The target is a site-specific, adenine-specific DNA methyltransferase, or possibly just one domain of it. The site is mostly helical, with a hydrophobic patch bordered by charged side chains, and the binder is a 125-residue nanobody.

Target sequence: MAHLAEEMIRMNRKKQEEIRGFLAWLEDFIGAGVDDLSNKTKVQAYYEIEFPELLAVLKKKKRKLACDPSRRAFGEDLRREYSATVEKLAPLLLRIGEVDRLIDAIVYRLYGLTAEEVAIVEGSLS

Starting nanobody: QVQLVESGGGVVQPGRSLRLSCAASGSISYSLGLGWYRQAPGKQRELVASIDSVLEETNYADSVKGRFTISRDNSKNTMYLQMNSLKPEDTAVYYCYAKIVRLIPGRYPEADDYWGQGTQVTVSS

Residues are numbered sequentially along each chain, without an antibody numbering scheme. Nothing here was measured: structures and binding effects alike are computational predictions.

At the start, the nanobody's CDR1 and CDR3 lay along the target helix running from Glu87 to Arg95, while CDR2 reached across to Glu7, Arg10, Met11 and Lys14. Every swap below was made in the nanobody, on the best design so far, called the template.

The first mutant was L103K, in CDR3, where the leucine packed against the target's Glu87. It performed about as well as the template in silico and was set aside. The lysine could not be placed with confidence, so there was no evidence that it paired with the glutamate.

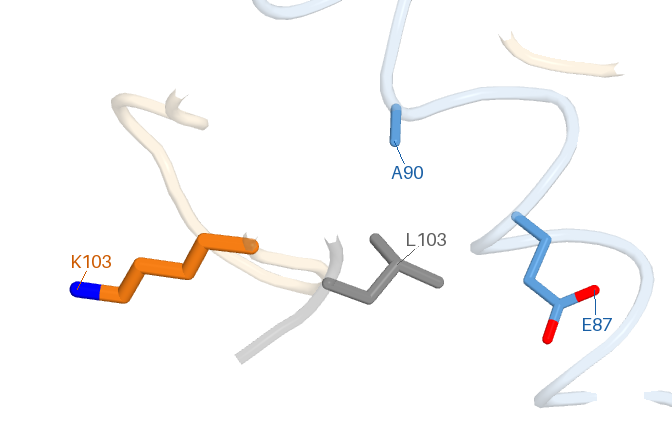
L103K overlaid on the earlier design's pose near the target's Glu87 and Ala90, with the old side chain gray, the new one orange and target residues blue. Only one of the repeated predictions is pictured each time, with dashes for its possible hydrogen bonds; the discussion ignores those that don't recur across predictions.

K99R changed a CDR3 lysine that had no consistent contact with the target. The swap was predicted to improve binding, and the mutant became the template. Arg99 formed a salt bridge with the target's Glu98, although the nanobody's Leu103 lost its packing on Glu87. With the charge unchanged, the likely advantage was arginine's longer reach and broad guanidinium group, which suits a carboxylate.

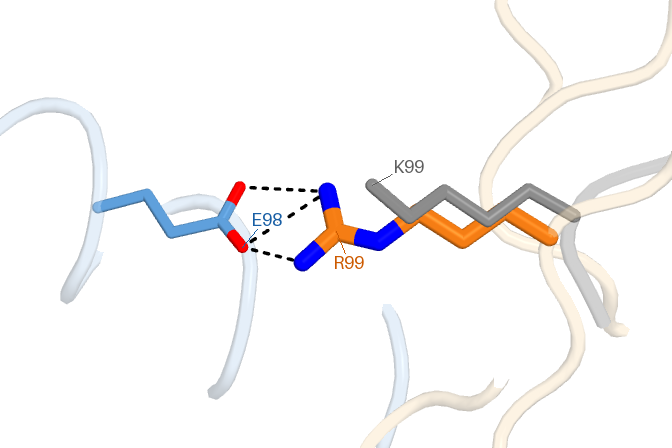
K99R beside the target's Glu98.

Next came V54R in CDR2 with V101L in CDR3. Val54 nestled among the target's Met11, Pro91, Leu92 and Arg95, and Val101 touched Pro91 and Leu94. The modelled interaction got much weaker, and the pair was dropped. Neither new residue had a reliable pose. A long, positive side chain plausibly fits badly in a snug spot beside Arg95, but the leucine may also have contributed.

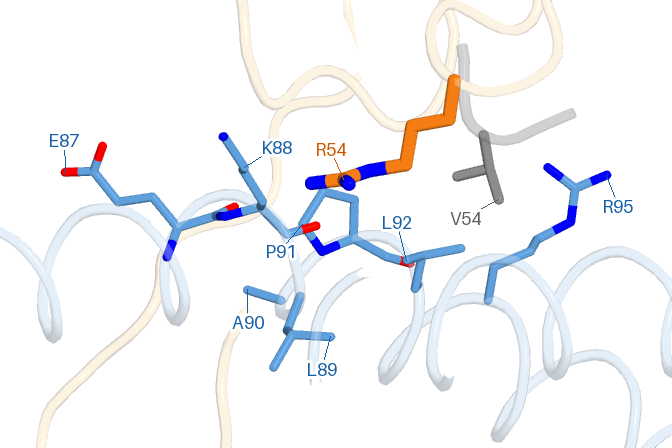
V54R overlaid on the earlier design's pose, with the target's Glu87 through Leu92 and Arg95.

G106E and Y108E put two acids into CDR3. The backbone of Gly106 had hydrogen-bonded to the target's Glu50, while Tyr108 packed on Leu93 and Leu94 and hydrogen-bonded to the Leu93 backbone. This mutant underperformed in silico and was discarded. The glutamates' positions were uncertain, though charge repulsion near Glu50 and the loss of an aromatic cover for the leucines are both reasonable suspects.

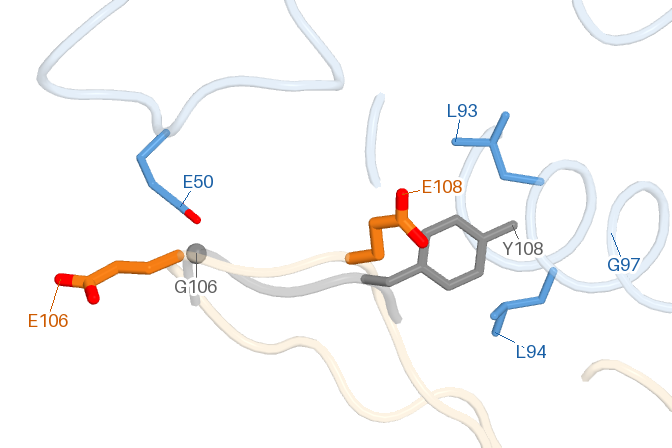
Y108E and G106E near the target's Glu50, Leu93, Leu94 and Gly97.

Another mutant combined E57Y, R99K and A111L. In CDR2, Glu57 formed a salt bridge with the target's Arg10 while sitting near the like-charged Glu7. In CDR3, Arg99 paired with Glu98, and Ala111 grazed Leu94. Together the swaps were predicted to impair binding severely, so the template stayed. None of the new residues was confidently placed. Undoing K99R probably cost something, but the loss cannot be divided among the three.

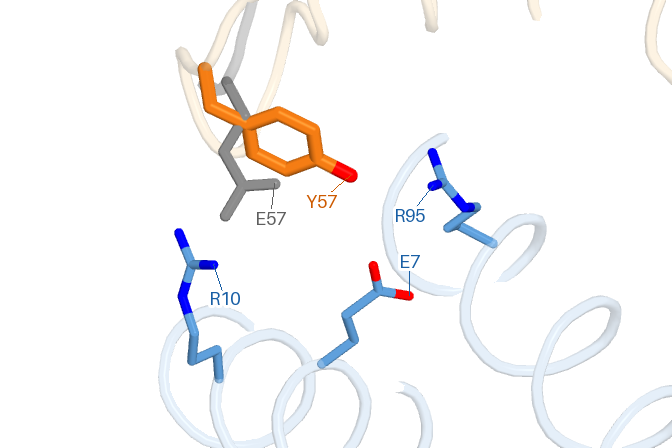
E57Y overlaid on the earlier design's pose near the target's Glu7, Arg10 and Arg95.

L55V, R99N and P109R were also tested together. CDR2's Leu55 packed on the target's Glu7, Arg10 and Met11, with a backbone hydrogen bond to Arg10. Arg99 held Glu98, and CDR3's Pro109 rested on Ala90 and Leu94. Predicted binding hardly moved, and the swaps were not kept.

Val55 and Asn99 made no lasting contacts, Arg109 sat near the target's like-charged Arg101, and the nanobody's Glu57 lost its salt bridge. New contacts may have compensated: the nanobody's Tyr30 and Pro105 packed on Pro91 and Glu50, respectively, and its Val54 backbone bonded to Lys14.

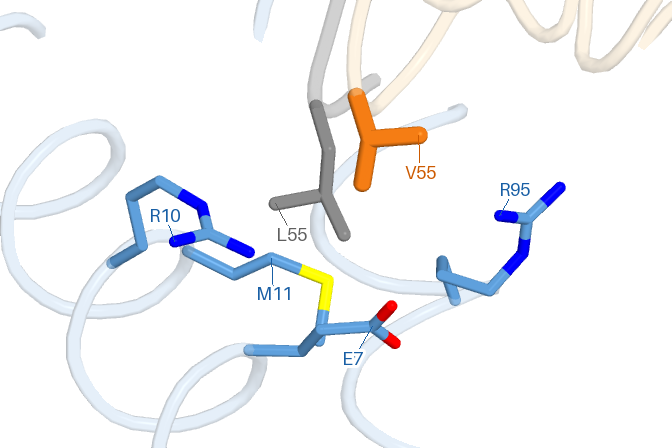
L55V with the target's Glu7, Arg10, Met11 and Arg95.

Y30H and P105E replaced a CDR1 tyrosine lying against the target's Lys88 and a CDR3 proline that just brushed Glu50. The mutant outperformed the template in silico and took its place. His30 packed on Glu87. Glu105 packed on the target's Glu50 and Tyr82, hydrogen-bonded to the Phe51 backbone and formed a salt bridge with Arg79, while the nanobody's Pro109 gained contact with Leu93. A longer, polar residue at 105 may have anchored the loop, though neither swap was tested alone.

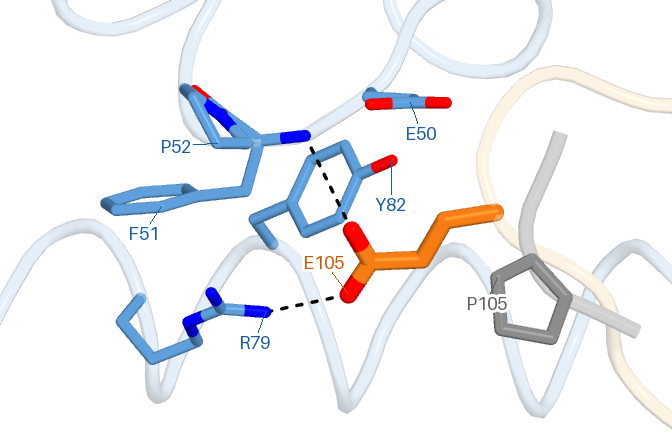
P105E among the target's Glu50, Phe51, Pro52, Arg79 and Tyr82.

S31Q lengthened a CDR1 serine that only skimmed the target's Pro91. The modelled interaction was essentially unchanged, and serine stayed. Glutamine made the same glancing contact, suggesting that the extra length found nothing to grip.

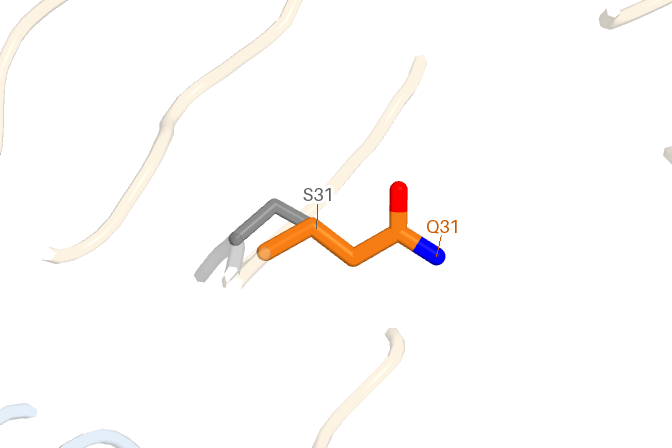
S31Q, with no target residue near enough to be drawn.

L32V in CDR1 came with R107N in CDR3. Leu32 packed on the target's Pro91 and Leu94, whereas Arg107 had no regular partner. The modelled interaction got stronger, making this the new template.

Val32 kept both contacts. Asn107 hydrogen-bonded to the target's Tyr82 and to the backbone of Tyr47 and Ile49. The nanobody's Gly106 regained its bond to Glu50 and its Ala111 packed on Leu94, but Glu105 let go of Glu50, Phe51 and Arg79. A short amide, able to donate and accept hydrogen bonds, seems well suited to this target loop, although valine may share the credit.

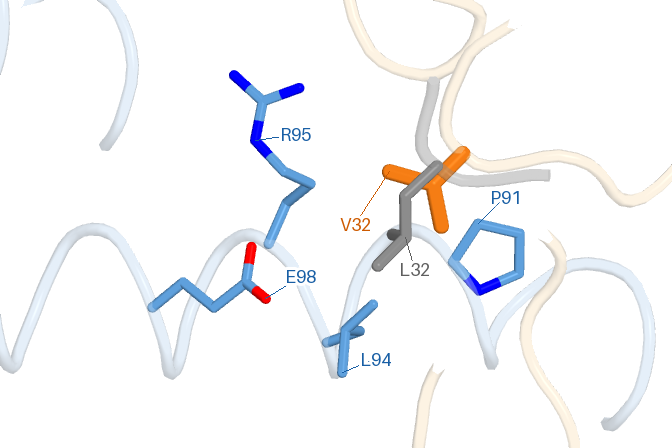
L32V beside the target's Pro91, Leu94, Arg95 and Glu98.

S31A, I100L and I104T followed. Ser31 made slight contact with the target's Pro91, and neither CDR3 isoleucine touched the target consistently. This combination was predicted to improve binding and was carried forward. Ala31 still grazed Pro91, Leu100 remained without a partner, and Thr104 just reached Glu50. These contacts do not explain the gain.

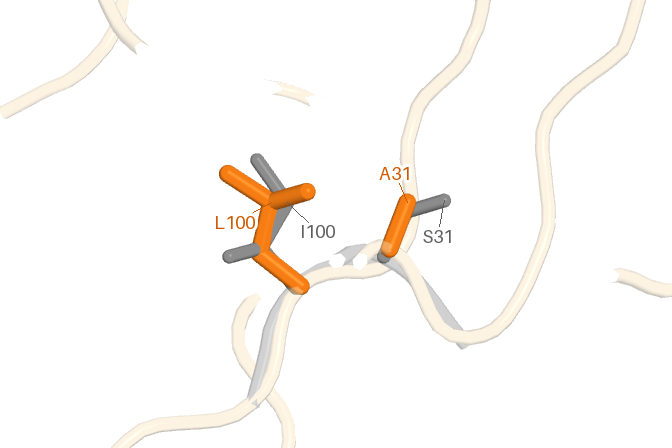
S31A and I100L, with no target residue within drawing range.

The next mutant carried D52Q, V54P and P109Y. CDR2's Asp52 formed a salt bridge with the target's Arg95, Val54 packed on Met11, Pro91 and Arg95, and Pro109 lay on Leu93 and Leu94. It underperformed by a wide margin in silico and was dropped.

Gln52 only brushed Glu7 and Arg95. Pro54 packed on Leu92 and Arg95 and made a backbone bond to Lys14, while Tyr109 lay on Val86, Ala90 and Leu93. Despite some new packing elsewhere, the nanobody lost Leu55's bond to Arg10, Glu56's bridge to Lys14 and Leu103's contact with Ala90. Removing a charge and adding a rigid proline may have unsettled CDR2, but no swap can be singled out.

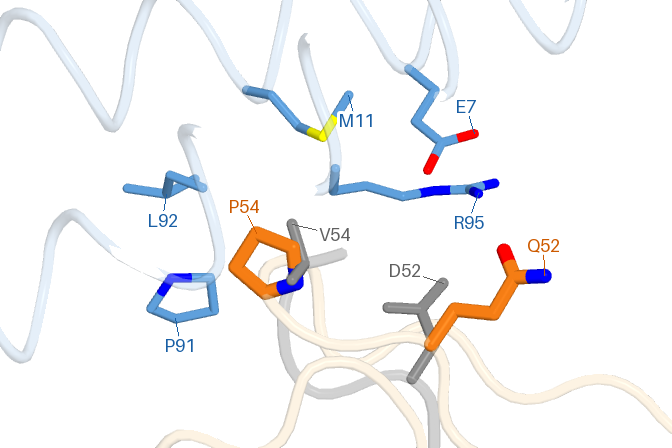
V54P and D52Q with the target's Glu7, Met11, Pro91, Leu92 and Arg95.

L55Q made a polar replacement for the leucine that touched the target's Glu7, Arg10 and Met11 and bonded to Arg10 through its backbone. Predicted binding held level, and the template was retained. Gln55 kept only the Glu7 contact, while the nanobody's Val54 gained a backbone bond to Lys14. Leucine's extra contacts appeared to be replaceable.

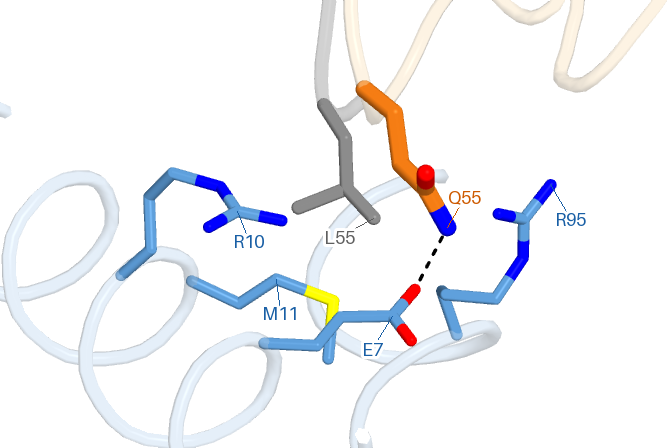
L55Q near the target's Glu7, Arg10, Met11 and Arg95.

S29E added a negative charge at a CDR1 position with no stable target contact. The mutant roughly matched the template in silico and was not adopted. Glutamate found no partner either, which probably explains the indifference.

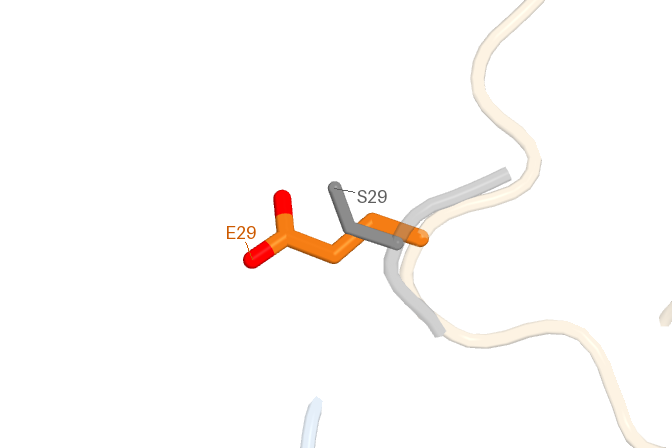
S29E, with no target residue close enough to show.

L55I was paired with A111V. Leu55 again held the target's Glu7, Arg10 and Met11, and Ala111 packed on Leu94. The modelled interaction weakened sharply, and both swaps were discarded. Ile55 touched only Glu7, Val111 stayed on Leu94, and the nanobody's Glu57 and Arg99 lost their bridges to Arg10 and Glu98.

Since Gln55 had shed the same leucine contacts harmlessly, their loss alone is an unlikely cause. Extra bulk at 111 might have displaced CDR3, consistent with the earlier mutant containing A111L, but neither swap at 111 was isolated.

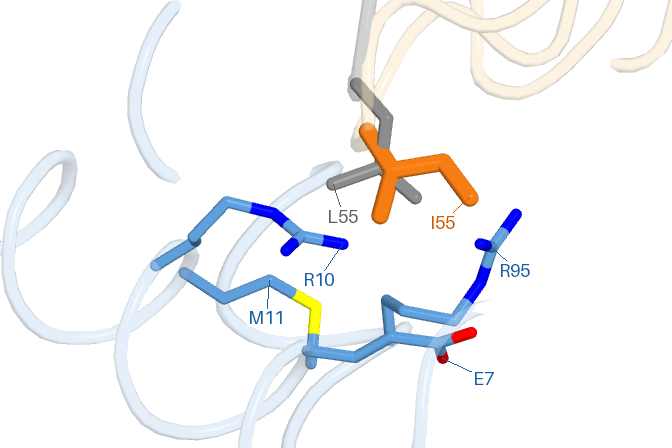
L55I beside the target's Glu7, Arg10, Met11 and Arg95.

S29E returned alongside E56D. Ser29 had no steady partner, and CDR2's Glu56 formed a salt bridge with the target's Lys14. No real change in binding was predicted, so the template stood. Glu29 remained unengaged, and the nanobody's Val101 lost contact with Leu94. Asp56 preserved the bridge, suggesting that either acid can reach the flexible lysine.

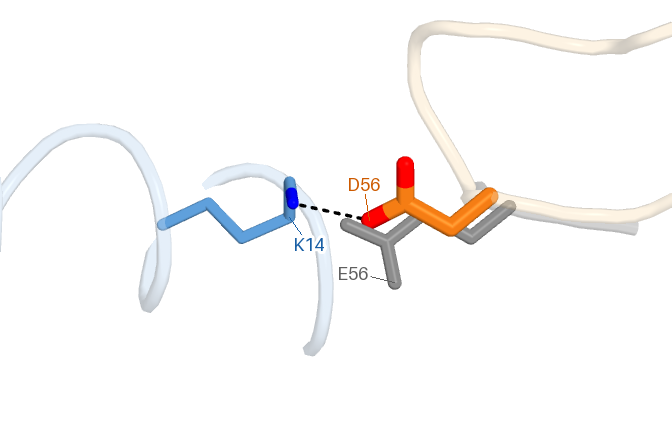
E56D with the target's Lys14.

The best design overall carried Y30H, S31A, L32V, K99R, I100L, I104T, P105E and R107N. It far outperformed the starting nanobody in silico, although its predicted interface was only moderately confident.

Final nanobody: QVQLVESGGGVVQPGRSLRLSCAASGSISHAVGLGWYRQAPGKQRELVASIDSVLEETNYADSVKGRFTISRDNSKNTMYLQMNSLKPEDTAVYYCYARLVRLTEGNYPEADDYWGQGTQVTVSS

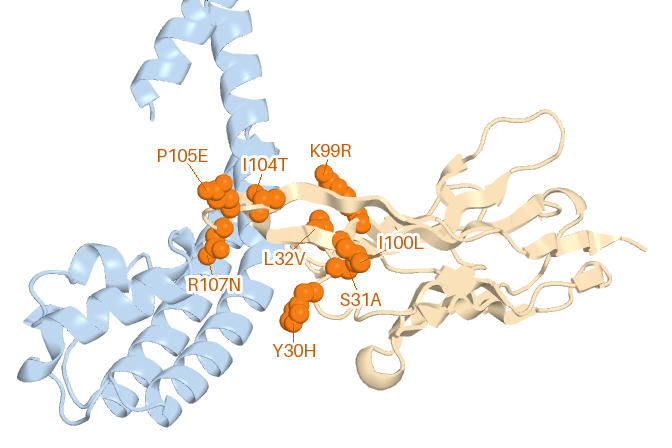
The final complex, with the target pale blue, the nanobody pale orange and side chains that differ from the start as orange spheres.

For this target, the predictions favor compact hydrophobic side chains over Ala90, Pro91, Leu93 and Leu94, supplied by the nanobody's Val32, Val54, Val101, Leu103, Pro109 and Ala111. Around that patch they favor complementary charges: acids at binder positions 52, 56 and 57 facing the target's Arg95, Lys14 and Arg10, and arginine at 99 facing Glu98, the only gain traced to a single swap. In the best design, Gly106 and Asn107 also hydrogen-bonded to the target's Tyr47 to Glu50 stretch, pointing to small or short polar residues there.

Binder positions 29 and 31 looked tolerant, as did 55 for glutamine. The predictions argue against arginine or proline at 54, losing the acid at 52, acids at 106 and 108, and extra bulk at 111, though each of these warnings comes from mutants with more than one swap.